Side-chain swaps in a minibinder against an aminopeptidase N-like domain

The target was an aminopeptidase N-like N-terminal domain-containing protein from Flavobacteriales, and the sequence used may cover only one domain.

Target sequence: MDTHSNARPNEARITHLDLDITVDMAAERITGVANYDLEATADRIVFDTDGLSIERVSLADGTEVEFELGDSTFLGRALTVHIPKGTKRLSIAYHTGERSSALQWLSPQQTADRVHPFLFTQGQAILTRTWIPVQDSPGIRFTYNASVRVPKELMAVMSAANPTERTADGAYTFRMEHPIPAYLIALAVG

The binder had 63 residues, with an acidic tail followed by two helices joined by a loop.

Starting binder: HDDDKDDDDDDDDDDDEDDKEILKYYKELMRVILRKINSTNKKDKKFMKYLLKELKEFEKEDS

In silico complex, binder last:
Amino acid sequence: MDTHSNARPNEARITHLDLDITVDMAAERITGVANYDLEATADRIVFDTDGLSIERVSLADGTEVEFELGDSTFLGRALTVHIPKGTKRLSIAYHTGERSSALQWLSPQQTADRVHPFLFTQGQAILTRTWIPVQDSPGIRFTYNASVRVPKELMAVMSAANPTERTADGAYTFRMEHPIPAYLIALAVG
Amino acid sequence: HDDDKDDDDDDDDDDDEDDKEILKYYKELMRVILRKINSTNKKDKKFMKYLLKELKEFEKEDS
Repeated sequence: MDTHSNARPNEARITHLDLDITVDMAAERITGVANYDLEATADRIVFDTDGLSIERVSLADGTEVEFELGDSTFLGRALTVHIPKGTKRLSIAYHTGERSSALQWLSPQQTADRVHPFLFTQGQAILTRTWIPVQDSPGIRFTYNASVRVPKELMAVMSAANPTERTADGAYTFRMEHPIPAYLIALAVG
Repeated sequence: HDDDKDDDDDDDDDDDEDDKEILKYYKELMRVILRKINSTNKKDKKFMKYLLKELKEFEKEDS
């Protein structure tokens, strides 16, 4: 199992992710913002994407920065973001495309209760880039927090300490204080 | 205790506990997924088998 990434960690690497997303079960789409703490010695940072729509990239003060998506390869498309040297925080607004290989959307008929739809992710080995713009390399480890909004009748769980009860508004928060590689970020909704 | 060394380097002990917690959370999520999938579908059965294999490997490392 060979892991490949477009990331250039010697130029800039992520150290923390604050993921802020909404899961639309009916449209089978995730929309949100990946907010990164990073360490940059160069004037660019490169992320992995595969099939994502990048809406906007901005600095902590809201200043929009230039970015481009590279050619489509078996690694997906490199997202190159142009940043001032020493940038410490970056926000990437995005949504998932029609063919995110990590996202497994199940109809109610495919679920144990046969009433509710279900979503789960499979990020191994290099599929996390299909639902989060991220440095998708096992050599790049980072902590994360997440704020996830789902339909109010459903719950969200992640590969972190999980809630024991549904919330009234479908909003859930998660904290992973240990640095992990991207493929260990996982989500289920149902 | 194989990750503990007698070299008196205290930093290594914290890493072992962190890895156990990371794998614990991942294992718990895999169990939620297994409980939710209807097992009558061939494709879902294949994926469930994969998840069960991963859980077995994780449990070996815990012992």

The site on the target centred on strands bearing Phe118, Phe120, Val157 and Met158. It extended to His178 and Ile180 in one direction and to the polar stretch from Gln109 to Ala112 in another. All structures and binding outcomes here were computational estimates, and none was measured. Each design was made from, and compared with, the best one so far, called the parent.

Design 1. Binder Ile22, Ile33 and Phe47 were swapped to Thr, Tyr and Trp, respectively. Ile22 had rested on the target's His178 and Ile180, Ile33 on Phe118 and Phe120, and Phe47 on Phe120 and Gln122. The predicted interaction suffered badly. No reliable pose emerged, so new contacts could not be assigned. Larger rings may have crowded the target's phenylalanines.

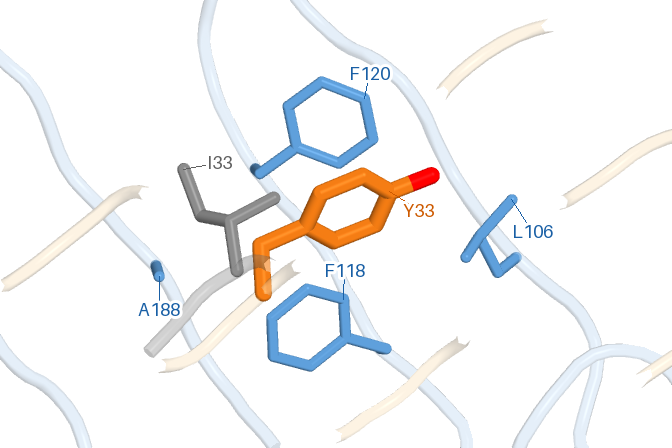
Ile33 to Tyr near target Phe118 and Phe120, with the old side chain gray, the new one orange and target residues blue. Only one of the repeated predictions is pictured each time, with dashes for its possible hydrogen bonds; the description keeps to bonds found in a majority of the models.

Design 2. The swaps were Asp18 to Glu, Glu21 to Asn and Tyr26 to Thr. In the first helix, both acids had hydrogen-bonded to target His178, while Tyr26 lay against target Leu184. With these in the sequence, predicted affinity was far lower. The binder could not be placed with confidence. Altered reach toward the histidine or loss of the aromatic ring could have been responsible.

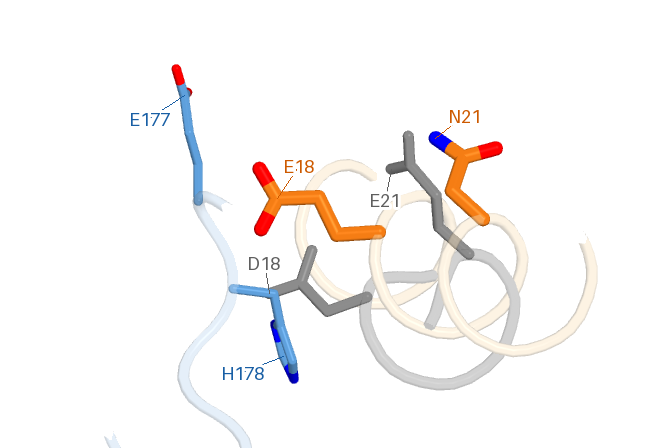
Asp18 to Glu and Glu21 to Asn beside target Glu177 and His178.

Design 3. Asp18 went to Tyr, Tyr26 to Asp and Asn38 to Tyr. The first two had touched target His178 and Leu184, and Asn38, in the connecting loop, had met target Gln110 and Thr111. The variant showed a large computed loss in affinity. Its pose was again uncertain, though a charge beside leucine and a bulky ring in the loop were plausible liabilities.

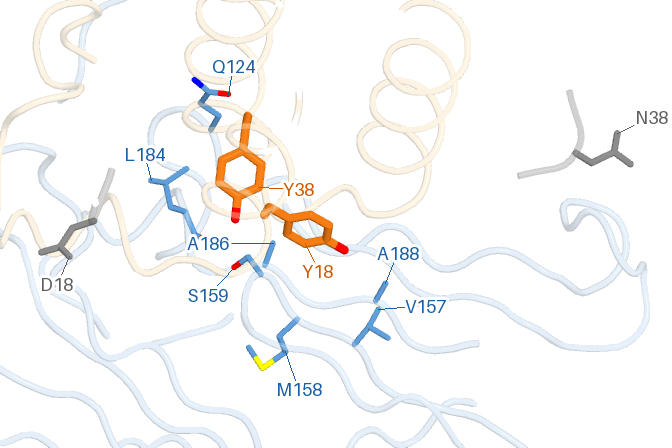
Asn38 to Tyr and Asp18 to Tyr, overlaid on the parent's pose, with target residues including Gln124, Val157 and Leu184.

Design 4. Asp18 became His, Leu29 became Lys and Ile37 became Trp. Asp18 had bonded to target His178, Leu29 had covered target Val157, Met158, Ser159 and Ala186, and Ile37 had touched target Phe120. The modelled interaction was much weaker. No trustworthy arrangement was found. Burying lysine on a largely nonpolar patch would be costly, but the other swaps may also have contributed.

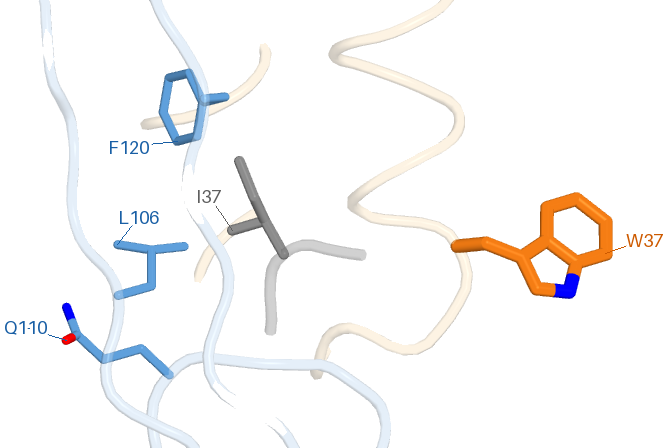
Ile37 to Trp, overlaid on the parent's pose, near target Leu106, Gln110 and Phe120.

Design 5. The swaps were Lys36 to His, Phe47 to Lys and Met48 to Ile. Lys36 had touched target Phe118 and bonded backbone to backbone with Ala112. In the second helix, Phe47 had met target Phe120 and Gln122, while Met48 had no lasting contact. Once these were in place, predicted affinity was higher, and this became the parent. His36 kept the old contacts, Lys47 lay against target Gln104 and Phe120, and Ile48 made no regular contact. Binder Asp19 gained a salt bridge to target Arg141, and binder Asn38 and Thr40 gained hydrogen bonds to the target's Gln109 backbone and Arg114, respectively. The benefit may therefore have come from a better-seated binder.

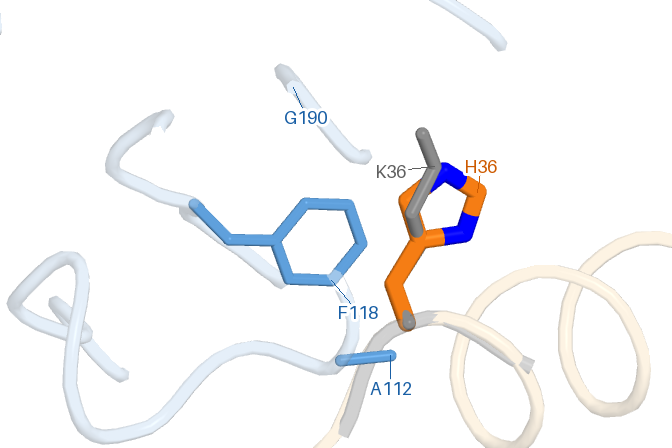
Lys36 to His beside target Ala112 and Phe118.

Design 6. Tyr25 went to Asp, Leu51 to Tyr and Glu54 to Gln. Tyr25 had spanned target Ser159, Ala160, Ala161 and Met176, Leu51 had touched target Phe120, and Glu54 had grazed target Gln124. The variant registered a loss in predicted affinity. Asp25 reached only Ser159 and Ala160, and the other two positions lost touch with the target. A short, charged side chain probably covered this surface poorly.

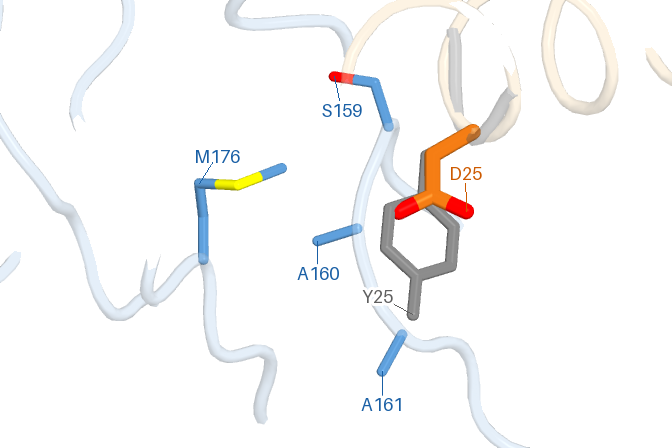
Tyr25 to Asp against target Ser159, Ala160, Ala161 and Met176.

Design 7. Leu29 became Val, Ile37 became Leu and Asp44 became Lys. Leu29 had sat on the target's patch around Met158, Ile37 had touched target Phe120, and Asp44 had hydrogen-bonded to target Gln110. The computed interaction benefited, and all three swaps were carried forward. Val29 held most of its patch, neighbouring Val32 picked up target Val157, and Leu37 made only light contacts. Lys44 lay on target Gln104 and Phe120, and binder Asn38 gained a bond to the target's Gln110 backbone. Closer packing may have outweighed the loss of the links to target Arg141 and Arg114.

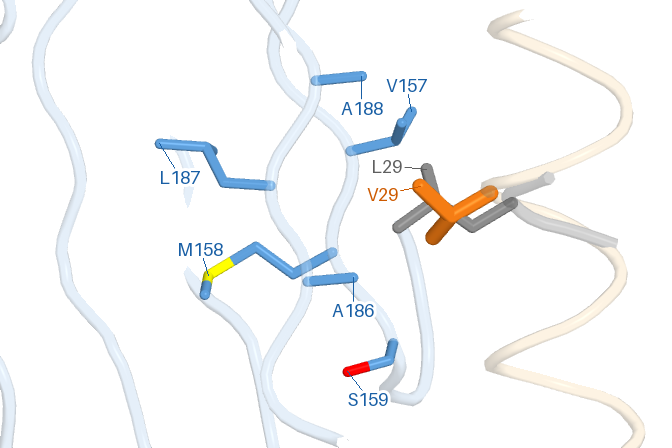
Leu29 to Val among target Val157, Met158, Ser159 and Ala186.

Design 8. The swaps were Asp7 to Thr, Tyr26 to Phe and Lys47 to Ala. Asp7 had no steady contact, Tyr26 had covered target Ser159, Leu184 and Ala186, and Lys47 by now only brushed target Gln122. Predicted affinity was essentially unchanged, and the parent was retained. Phe26 kept all three contacts, suggesting that the hydroxyl was dispensable. Thr7 and Ala47 stayed clear of the target.

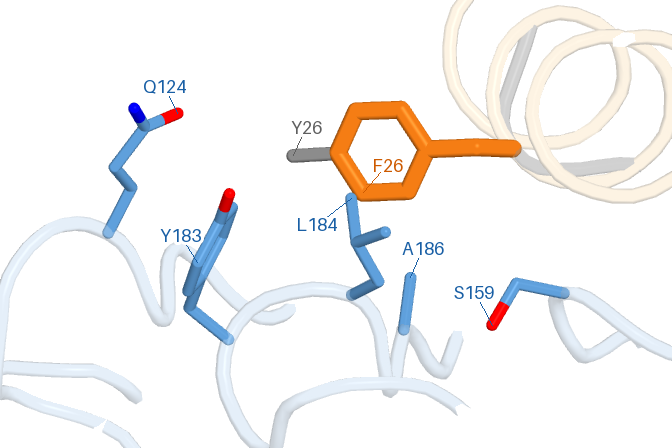
Tyr26 to Phe near target Ser159, Leu184 and Ala186.

Design 9. Asp18 went to Lys, Asn41 to Gln and Ile48 to Thr. Asp18 had bonded to target His178, Asn41 had bonded to the target's Gln110 backbone, and Ile48 had skimmed target Gln122. The variant lost affinity in the prediction. Lys18 and Gln41 touched the same partners without hydrogen bonds, and Thr48 lost contact. Binder Asn38 also lost bonds to the target's Gln110 and Thr111 backbone, so weaker polar anchoring was a likely cause.

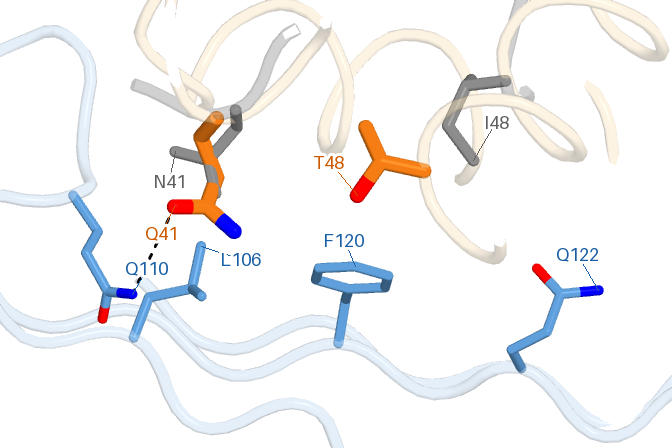
Asn41 to Gln and Ile48 to Thr near target Leu106, Gln110, Phe120 and Gln122.

Design 10. Asp18 became Leu, Arg35 became Ile and Asn38 became Thr. Asp18 had bonded to target His178, Arg35 had grazed target Ala112, and Asn38 had bonded to the backbone of target Gln109, Gln110 and Thr111. The predicted interaction suffered greatly. Leu18 touched His178 without bonding, Ile35 still grazed Ala112, and Thr38 merely touched Thr111. Threonine lacks the amide that lets asparagine both donate and accept bonds along a backbone, which probably explained much of the loss.

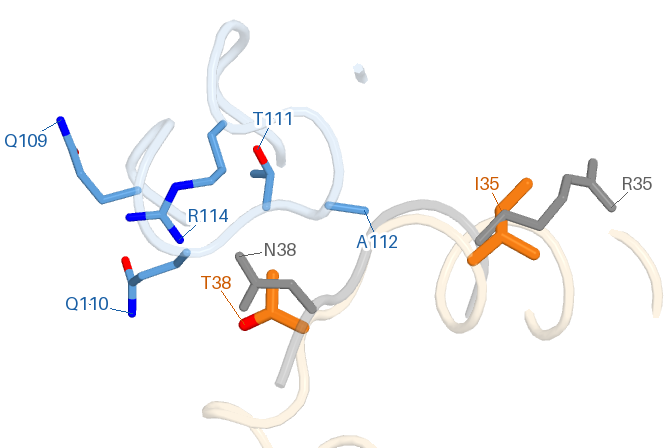
Asn38 to Thr and Arg35 to Ile beside target Gln109, Gln110, Thr111 and Ala112.

Design 11. The swaps were Asp18 to Lys, Ile33 to Leu and Lys47 to Ala. The old residues had bonded to target His178, rested on target Phe118 and Phe120, and brushed target Gln122, respectively. With these swaps, expected affinity was far lower. Leu33 still touched both rings, but Ala47 lost contact, and bonds from position 18 to His178 and from binder Asn38 to the target's Gln110 backbone disappeared. Ala47 had appeared in a neutral design and Lys18 in a milder loss, which cast suspicion on Leu33.

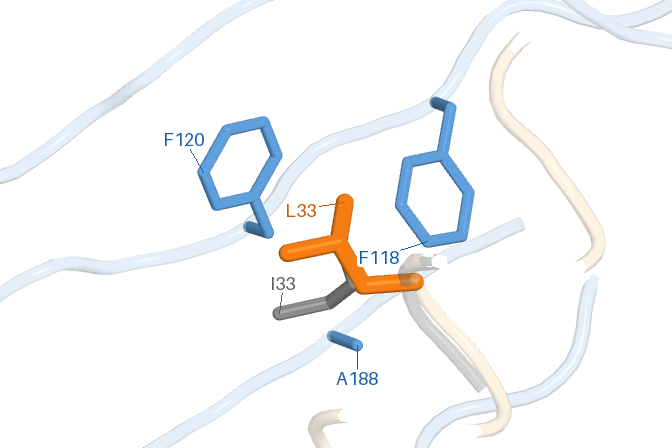
Ile33 to Leu against target Phe118, Phe120 and Ala188.

Design 12. His1 went to Ser, Ile33 to Leu and Thr40 to Asn. His1 had no lasting contact, Ile33 had sat on the target's two phenylalanines, and Thr40 had lightly touched target Gln109 and Gln110. The variant showed a steep drop in modelled affinity. Contacts changed too little to explain it: Asn40 grazed only Gln109, and binder Lys44 left target Gln104. Two large losses sharing Leu33 suggested that isoleucine's branching mattered, although that swap was never tested alone.

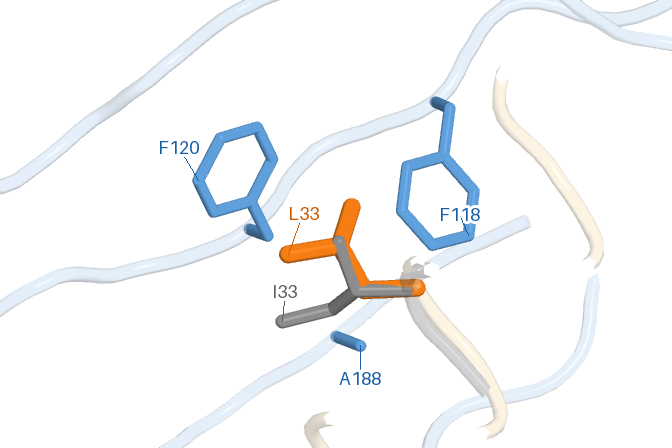
Ile33 to Leu beside target Phe118 and Phe120.

Design 13. Asn41 became Gln, Glu54 became Lys and Leu55 became Tyr. Asn41 had bonded to the target's Gln110 backbone, while the other two, in the second helix, had no regular contact. The predicted interaction benefited, and this became the parent. Gln41 lay on target Leu106 and Gln110, Lys54 brushed target Gln124, and Tyr55 hydrogen-bonded to it. Binder Val29 also reached target Val157. Because Gln41 had also appeared in a weaker design, the longer reach of Tyr55 was an attractive, though unproven, explanation.

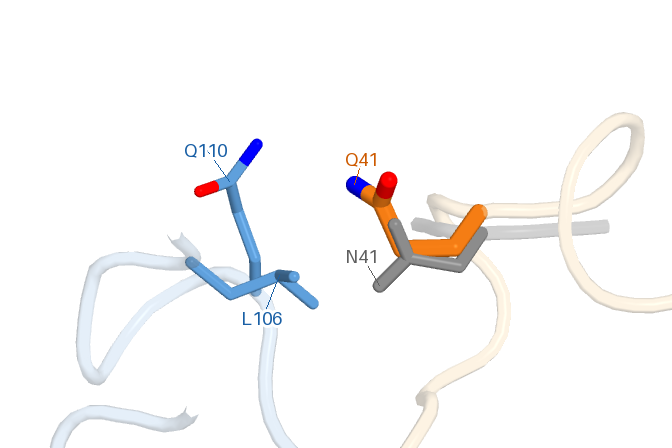
Asn41 to Gln near target Leu106 and Gln110.

Design 14. The swaps were Glu21 to Tyr, Gln41 to Phe and Leu51 to Gln. Glu21 had bonded to target His178, Gln41 had touched target Leu106 and Gln110, and Leu51 had grazed target Gln122 and Gln124. Once these were introduced, computed affinity was lower. Phe41 kept its partners and Gln51 lost contact. Tyr21 lay on target His178 and Met176 without bonding, while binder Tyr25 lost Met176 and Tyr55 lost its bond to target Gln124. New contacts from binder Val32 and Lys44 apparently failed to compensate.

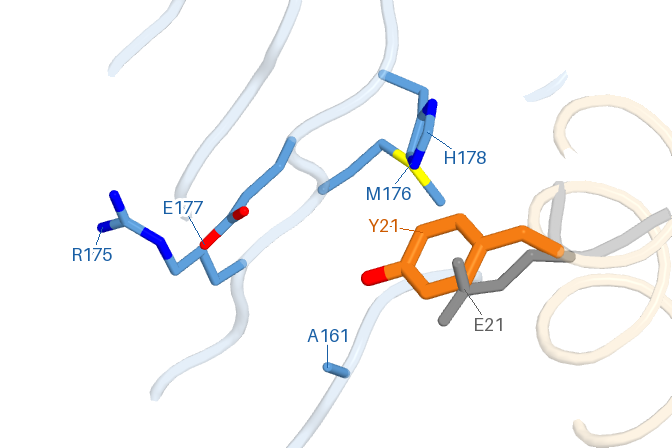
Glu21 to Tyr near target Ala161, Met176 and His178.

Design 15. Asp19 went to His, Tyr25 to His and Leu51 to Met. Asp19 had just reached target Arg141, Tyr25 had covered target Ser159 to Ala161 and Met176, and Leu51 had skimmed target Gln122 and Gln124. The variant showed no appreciable change in predicted affinity, so the parent stood. His19 lost contact and Met51 settled on Gln124. His25 kept all four partners and added a bond to the Ala160 backbone, suggesting that a smaller ring could serve here.

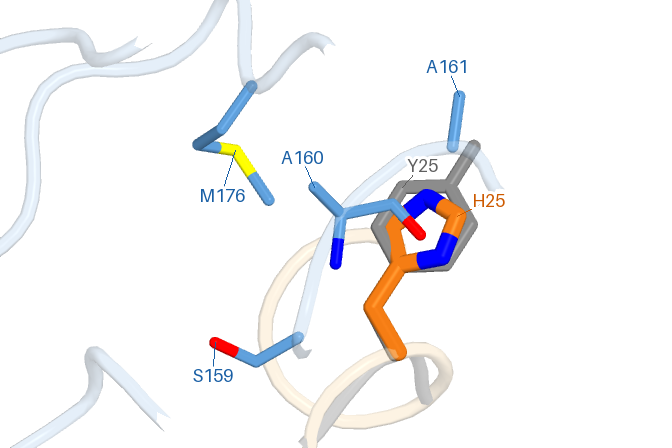
Tyr25 to His against target Ser159, Ala160, Ala161 and Met176.

The best overall was design 13, which combined its own swaps with those of designs 5 and 7. It had a confidently modelled interface and was predicted to bind far better than the starting binder.

Final binder: HDDDKDDDDDDDDDDDEDDKEILKYYKEVMRVILRHLNSTQKKKKKKIKYLLKKYKEFEKEDS

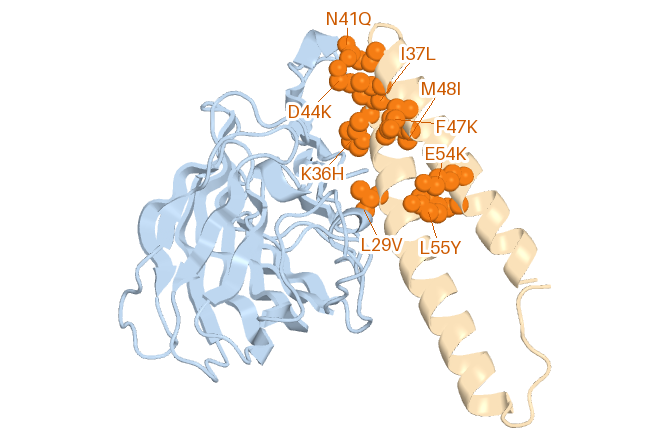
The whole final complex, with the target pale blue, the binder pale orange and side chains that differ from the start as orange spheres.

Swaps always came in groups, so preferences at single positions remained inferences. Along the binder's first helix, the predictions favored rings at 25 and 26, a compact nonpolar residue at 29, and isoleucine at 33 against target Phe118 and Phe120. They favored keeping Asp18 and Glu21 beside target His178, and Asn38 to bond with the target backbone from Gln109 to Thr111. His36 and Lys44 near the target's phenylalanines, and Tyr55 reaching target Gln124, accompanied predicted gains. The choices to avoid were charges at 25, 26 or 29, leucine or tyrosine at 33, tryptophan at 37, and replacement of the polar residues at 18, 21 and 38.